# Tuning a minibinder against a putative Se/S carrier protein

A methionine projects from a helix at the center of the binding site, offering a nonpolar surface with arginines nearby. It belongs to the target, a putative Se/S carrier protein-like domain-containing protein from Candidatus Colimorpha enterica.

Target sequence, possibly a single domain: MANCLITFRSATYSMKARLALSRAGIAAREVKPDAEYTGRGCTHGLRIDCRMRRNAETILRDGGIPYSAVVGS

Starting minibinder, 72 residues: HSAFYHYFRKKIRAARNFDELFSIWDEVEDSFKALMKVASGAEARQLRADALELIDVAGEAIDRLDAEERRN

Co-folded model of the target and the binder:
Amino acid sequence: MANCLITFRSATYSMKARLALSRAGIAAREVKPDAEYTGRGCTHGLRIDCRMRRNAETILRDGGIPYSAVVGS
Amino acid sequence: HSAFYHYFRKKIRAARNFDELFSIWDEVEDSFKALMKVASGAEARQLRADALELIDVAGEAIDRLDAEERRN
Repeated sequence: MANCLITFRSATYSMKARLALSRAGIAAREVKPDAEYTGRGCTHGLRIDCRMRRNAETILRDGGIPYSAVVGS
Repeated sequence: HSAFYHYFRKKIRAARNFDELFSIWDEVEDSFKALMKVASGAEARQLRADALELIDVAGEAIDRLDAEERRN
């Protein structure tokens, strides 16, 4: 069971992303990113199953929802 | 619309900030999963349709909260 973190620069983008993923059936939960990311202005994160990473990125890009990094665990 | 829809529509529209909206959406997802475990065919179809409509309601709340943050 692997978790991936998608990071965002705002609450607006992270919640829009979460809703887009919900519509596609991909579970995502809000988490605070590690300090390493908040120092770069990435203040919001969504935790998803890494098996869904490519699908999630495709959905976000198709939806025009800006995200910063996707980090595996 | 189901009672699930009416209950959460009110909560989403009343959300005062993004932290509340995040928490309400956790509740929506948890409640949807629980209801779907016991829903019949017709009830399950209605719950799915209602959940999709709640996504639209939440989108409107995001836009409202975003606009409020930009004014301050």

Every structure and binding effect described here is computed, not measured.

The binder's second and third helices cover target Met15 and Leu19, while its acidic side chains meet target Arg18, Arg23 and Arg29. Each candidate makes changes to the template, meaning the best binder so far, and is compared with it.

## 1. Position 26

The first candidate has histidine in place of Asp26, which forms salt bridges from the second helix to target Arg18 and Arg29. Computed binding goes down sharply, and no reliable complex emerges. A mostly neutral histidine probably cannot replace a negative charge between arginines.

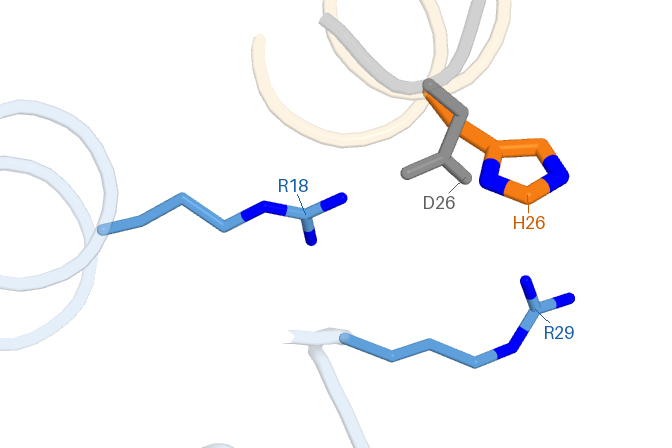
Histidine (orange) in place of Asp26 (gray), with target Arg18 and Arg29 (blue). In every panel, a dashed line is a polar contact in that particular model; the discussion ignores those that don't recur across predictions.

## 2. Positions 29 and 52

Lysine in place of Glu29 comes with methionine in place of Leu52. The glutamate pairs with target Arg18 and Arg29 and hydrogen-bonds to Ser22, while the leucine, on the third helix, grazes target Arg23. The combination is predicted to be very harmful, leaving the binder's placement uncertain. Repulsion between lysine and the arginines is plausible, though neither change is isolated.

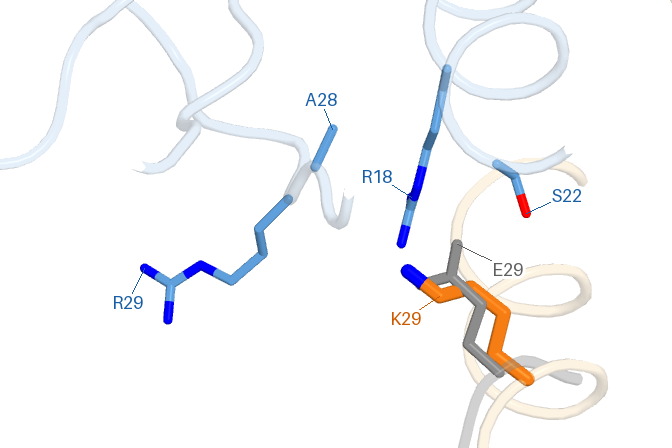
Lysine in place of Glu29, with target Arg18, Ser22 and Arg29.

## 3. Position 62

Arginine in place of Ile62 alters a third-helix residue that rests against target Met15, Lys16 and Leu19. Computed binding drops steeply, with no dependable docking. A positive charge likely suits neither this nonpolar patch nor the nearby lysine.

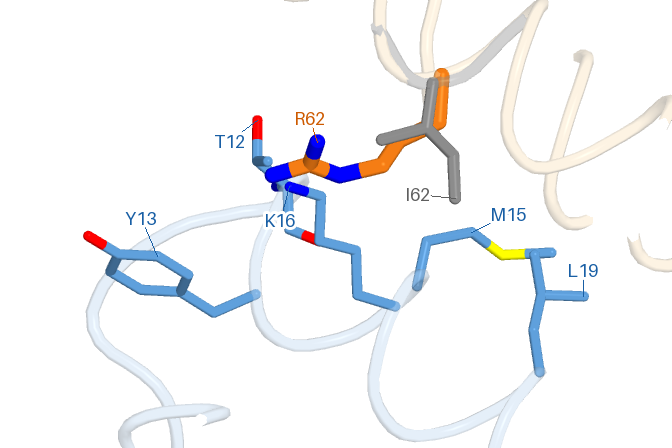
Arginine in place of Ile62, overlaid on the template's pose near target Met15, Lys16 and Leu19.

## 4. Position 55

This candidate puts aspartate in place of Ile55, which lies on the third helix against target Ser22 and Arg23. The change is predicted to be severely harmful, and the binder finds no clear position. Although aspartate could pair with arginine, nonpolar packing seems to matter more here.

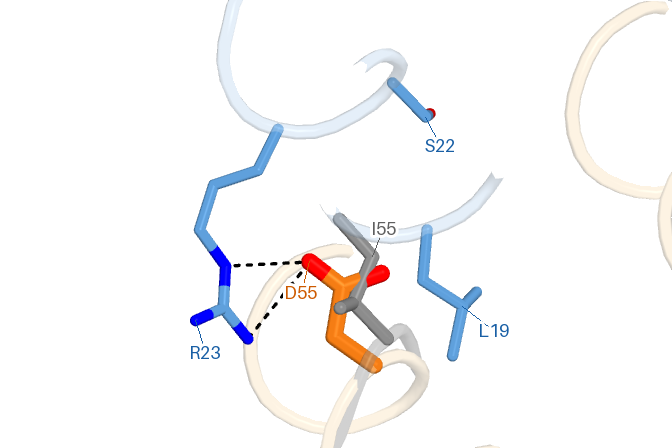
Aspartate in place of Ile55, with target Leu19, Ser22 and Arg23.

## 5. Position 25

Tyrosine in place of Trp25 exchanges a second-helix ring that covers target Met15, Arg18 and Leu19 and hydrogen-bonds to Ser22. Computed binding goes far down. The binder docks differently, with tyrosine against target Ala11 and Met15, suggesting that the smaller ring cannot reproduce tryptophan's fit.

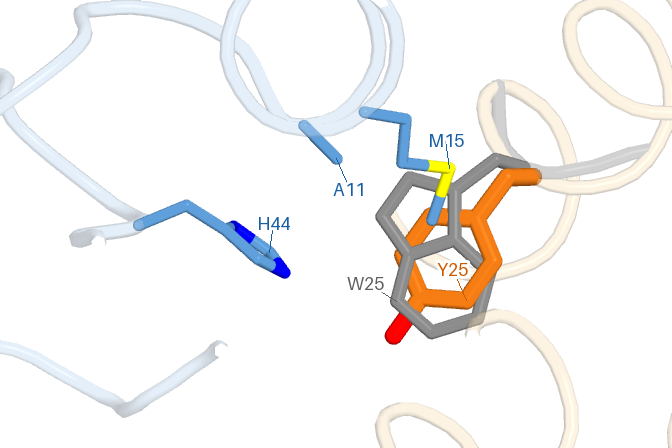
Tyrosine in place of Trp25 near target Ala11, Met15 and His44, with the template overlaid on the candidate's pose.

## 6. Position 52

With tyrosine in place of Leu52, a residue that only brushes target Arg23 becomes aromatic. This is predicted to be very harmful. The tyrosine meets target Lys32 and Pro33, outside the original site, so it may favor a competing arrangement.

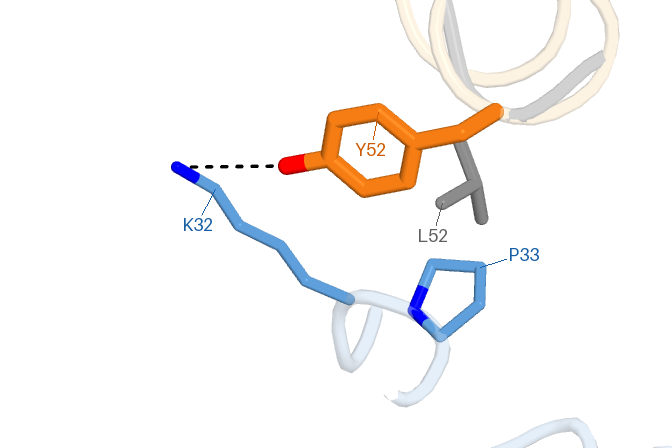
Tyrosine in place of Leu52 near target Lys32 and Pro33, with the template overlaid on the candidate's pose.

## 7. Positions 1 and 59

Lysine in place of His1 accompanies phenylalanine in place of Gly59. The histidine sits in a loop without lasting target contact, and the third-helix glycine scarcely reaches target Leu19. Computed binding goes up, and both changes enter the template. Neither new residue holds a consistent contact, and binder Phe22 loses its packing against target Ala11 and His44. The contacts do not explain the gain, and neither change can take sole credit.

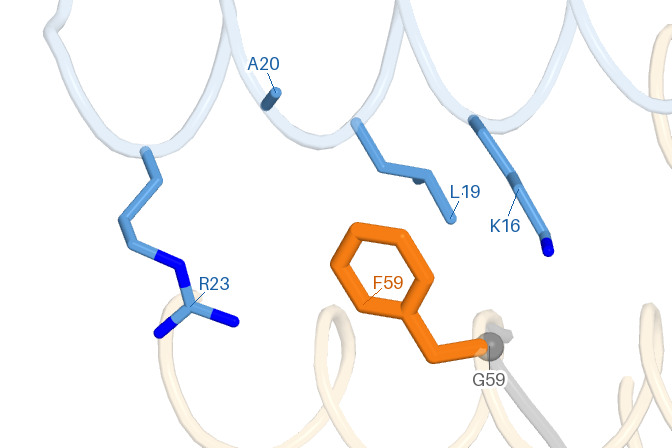
Phenylalanine in place of Gly59, with target Lys16, Leu19, Ala20 and Arg23.

## 8. Positions 56 and 58

Next come glycine in place of Asp56 and isoleucine in place of Ala58. These third-helix residues initially met target Arg23 and Leu19, respectively, but have no stable partners in this template. Together the changes are predicted to be highly harmful, and no trustworthy complex forms. Glycine may weaken the helix, or isoleucine may crowd its neighbors.

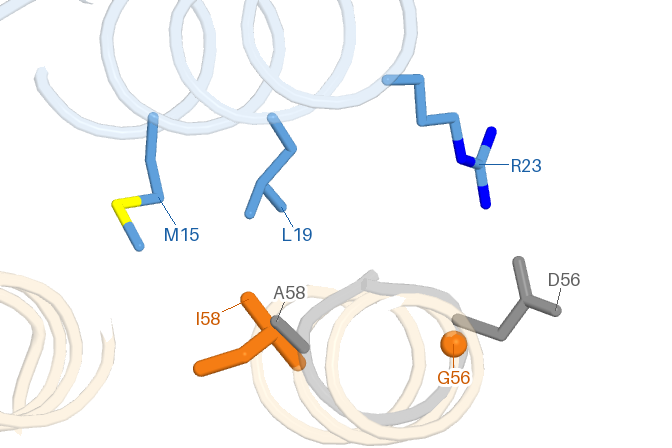
Glycine in place of Asp56 and isoleucine in place of Ala58, with target Met15, Leu19 and Arg23.

## 9. Position 55

Aspartate in place of Ile55 is now tried where the isoleucine lacks a persistent target contact. Computed binding again falls steeply, with the docking unresolved. Lost contacts do not account for this, although aspartate's low helix propensity could contribute.

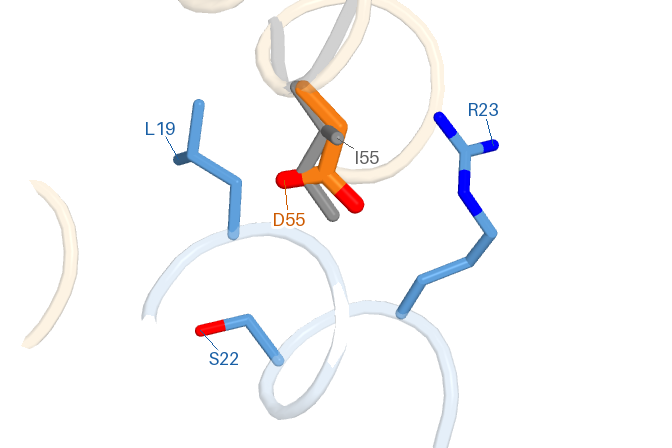
Aspartate in place of Ile55, overlaid on the template's pose near target Leu19, Ser22 and Arg23.

## 10. Position 25

Aspartate in place of Trp25 removes a ring that, in this template, leans on target Met15. The predicted effect is very harmful, and the binder has no settled orientation. A short, charged side chain is presumably a poor cover for methionine.

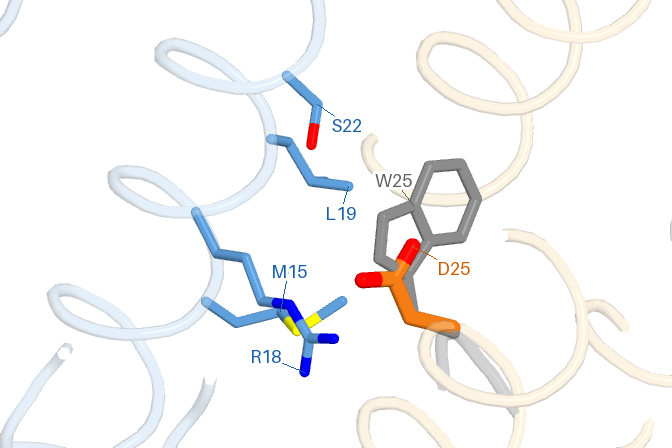
Aspartate in place of Trp25, overlaid on the template's pose near target Met15, Arg18 and Leu19.

## 11. Position 62

Valine in place of Ile62 shortens a side chain that currently touches target Met15 and Leu19. The change is predicted to be helpful and joins the template. Valine sits against target Thr12, Met15 and Lys16. Unlike arginine it keeps the position nonpolar, and its smaller size may let the helices fit together better.

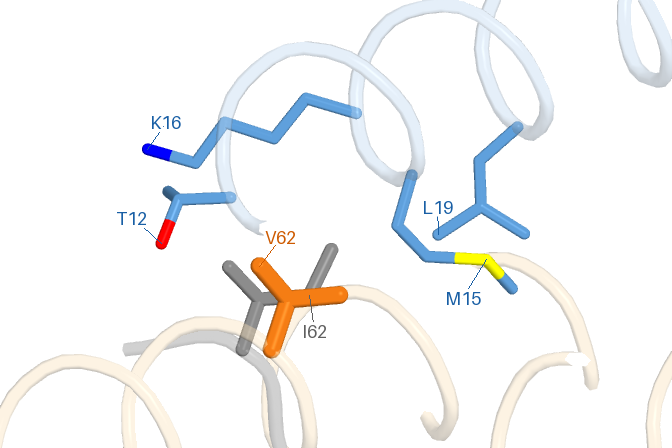
Valine in place of Ile62, with target Thr12, Met15, Lys16 and Leu19.

## 12. Position 22

This candidate carries histidine in place of Phe22, a second-helix residue now contacting target Ala11, Met15, Glu30 and His44. Computed binding goes up, and the candidate becomes the template. The binder shifts, with histidine against target Met15, Arg18 and Glu30 and hydrogen bonds to that arginine, including through backbone. Binder Phe18 also reaches target Met15, while binder Asp19 approaches the like-charged target Glu30. The new bonding and packing probably outweigh that repulsion.

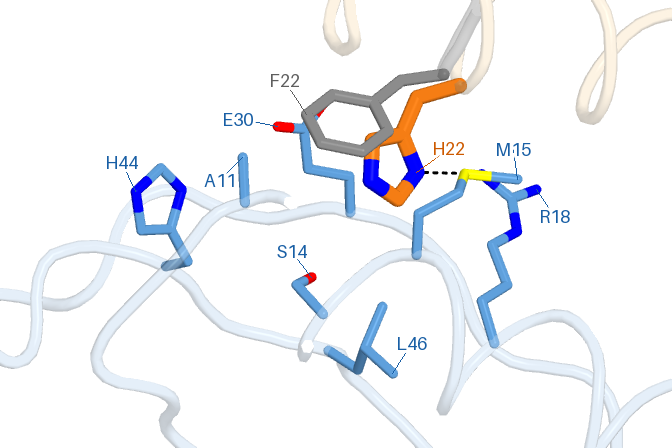
Histidine in place of Phe22, with target Ala11, Met15, Arg18, Glu30 and His44.

## 13. Position 25

Glutamate in place of Trp25 replaces a ring that once more spans target Met15, Arg18 and Leu19 and hydrogen-bonds to Ser22. A large fall in computed binding follows, without a credible bound arrangement. Taken with tyrosine and aspartate, this suggests a need for tryptophan's broad ring system.

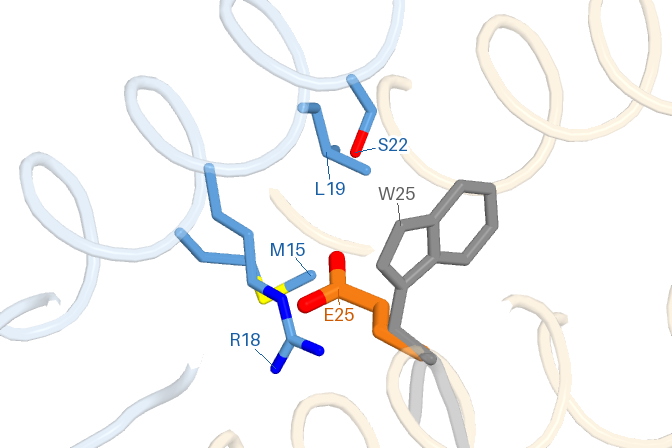
Glutamate in place of Trp25, overlaid on the template's pose near target Met15, Arg18, Leu19 and Ser22.

## 14. Positions 21 and 22

Methionine in place of Leu21 is paired with phenylalanine in place of His22. Both old residues touch target Met15, and the histidine also engages target Arg18 and Glu30. The pair is predicted to be harmful. In a different docking, methionine only skims target Met15, and phenylalanine meets target Thr12, Met15 and Lys16. Losing histidine's hydrogen bonds is a likely cause, consistent with candidate 12, but methionine may contribute.

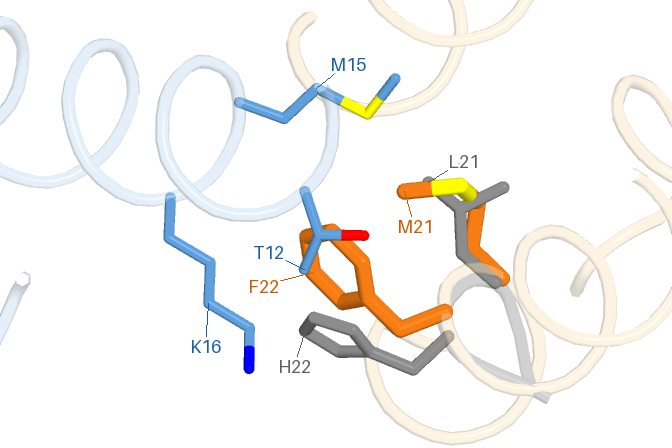
Methionine in place of Leu21 and phenylalanine in place of His22 near target Thr12, Met15 and Lys16, with the template overlaid on the candidate's pose.

## 15. Position 21

Alanine in place of Leu21 trims a second-helix side chain lying against target Met15. This is predicted to be harmless, with no clear gain, so the template keeps leucine. Alanine still reaches the methionine, implying that bulk is dispensable here.

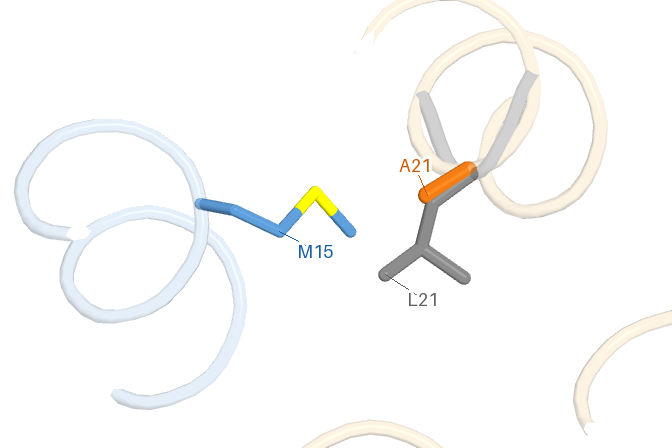
Alanine in place of Leu21, with target Met15.

## 16. Positions 18 and 22

Aspartate in place of Phe18 comes with tyrosine in place of His22. The phenylalanine covers target Ala11, Thr12 and Met15, and the histidine contacts target Met15, Arg18 and Glu30. Computed binding goes down heavily. The binder shifts, aspartate finds no regular partner, and tyrosine retains only target Met15. Lost nonpolar cover, lost hydrogen bonds or both could be responsible.

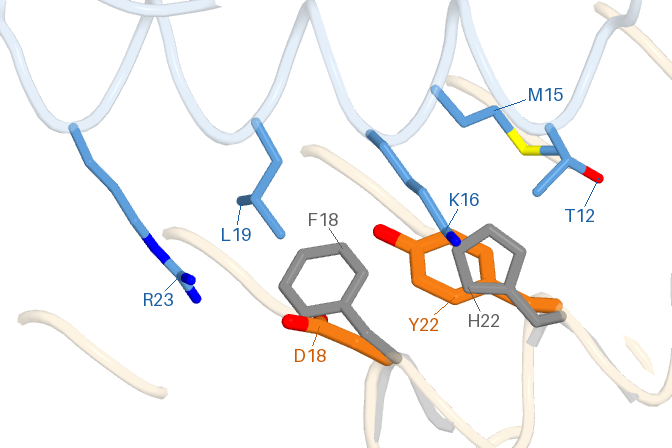
Aspartate in place of Phe18 and tyrosine in place of His22 near target Thr12, Met15 and Leu19, with the template overlaid on the candidate's pose.

## 17. Position 55

Aspartate in place of Ile55 returns, this time with the isoleucine resting on target Ser22 and Arg23. It is predicted to be very harmful here too. The binder reorients, leaving aspartate in marginal contact with target Met15. The same outcome across different templates suggests that a short acid is inherently unsuited to this helical position.

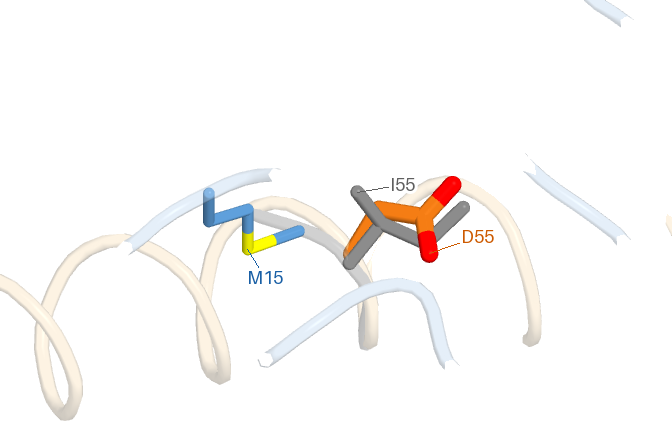
Aspartate in place of Ile55 near target Met15, with the template overlaid on the candidate's pose.

## 18. Position 30

Threonine in place of Asp30 alters a second-helix residue salt-bridged to target Arg29. Computed binding is essentially unchanged, and the template stays. Threonine makes no sustained contact, but binder Asp26 and Glu29 probably suffice to satisfy the arginine.

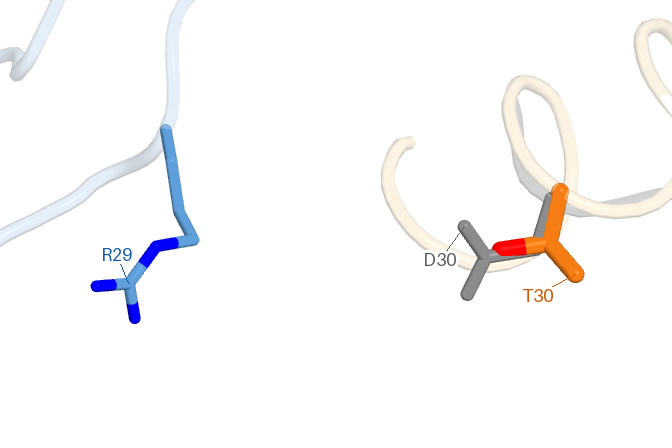
Threonine in place of Asp30, with target Arg29.

## The resulting design and the target's preferences

Candidate 12 is the best overall, with computed binding far above the start. It carries lysine in place of His1, histidine in place of Phe22, phenylalanine in place of Gly59 and valine in place of Ile62. In its confidently predicted interface, binder Phe59 lies against target Lys16 and Leu19.

Final sequence: KSAFYHYFRKKIRAARNFDELHSIWDEVEDSFKALMKVASGAEARQLRADALELIDVAFEAVDRLDAEERRN

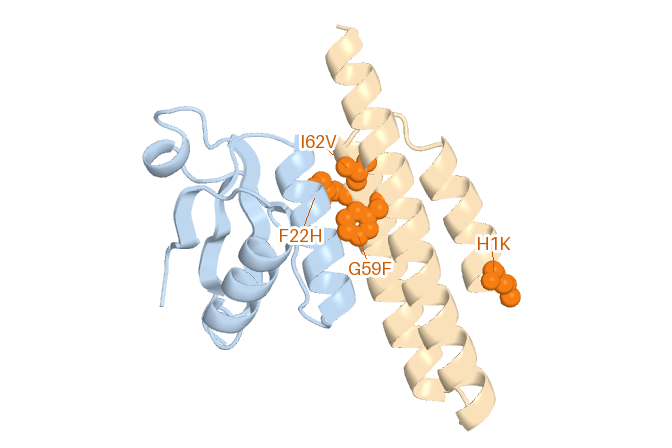
The final complex, with the target pale blue, the binder pale orange and side chains that differ from the start as orange spheres.

The predictions favor nonpolar cover along the target helix bearing Met15 and Leu19. On the binder, that means tryptophan at 25, isoleucine at 55 and a compact valine at 62. Binder Phe18, Ala58 and Phe59 extend this surface, although none is tested alone.

Beside that patch, the predictions favor polar partners for target Arg18 and Arg29: a hydrogen-bonding histidine at binder position 22, and acids at 26 and probably 29. Binder positions 21 and 30 are more forgiving, accepting alanine and threonine, respectively.

The predictions argue against acids at binder positions 25 and 55, arginine at 62, tyrosine at 25 or 52, and giving up the central negative charge that faces the target's arginines.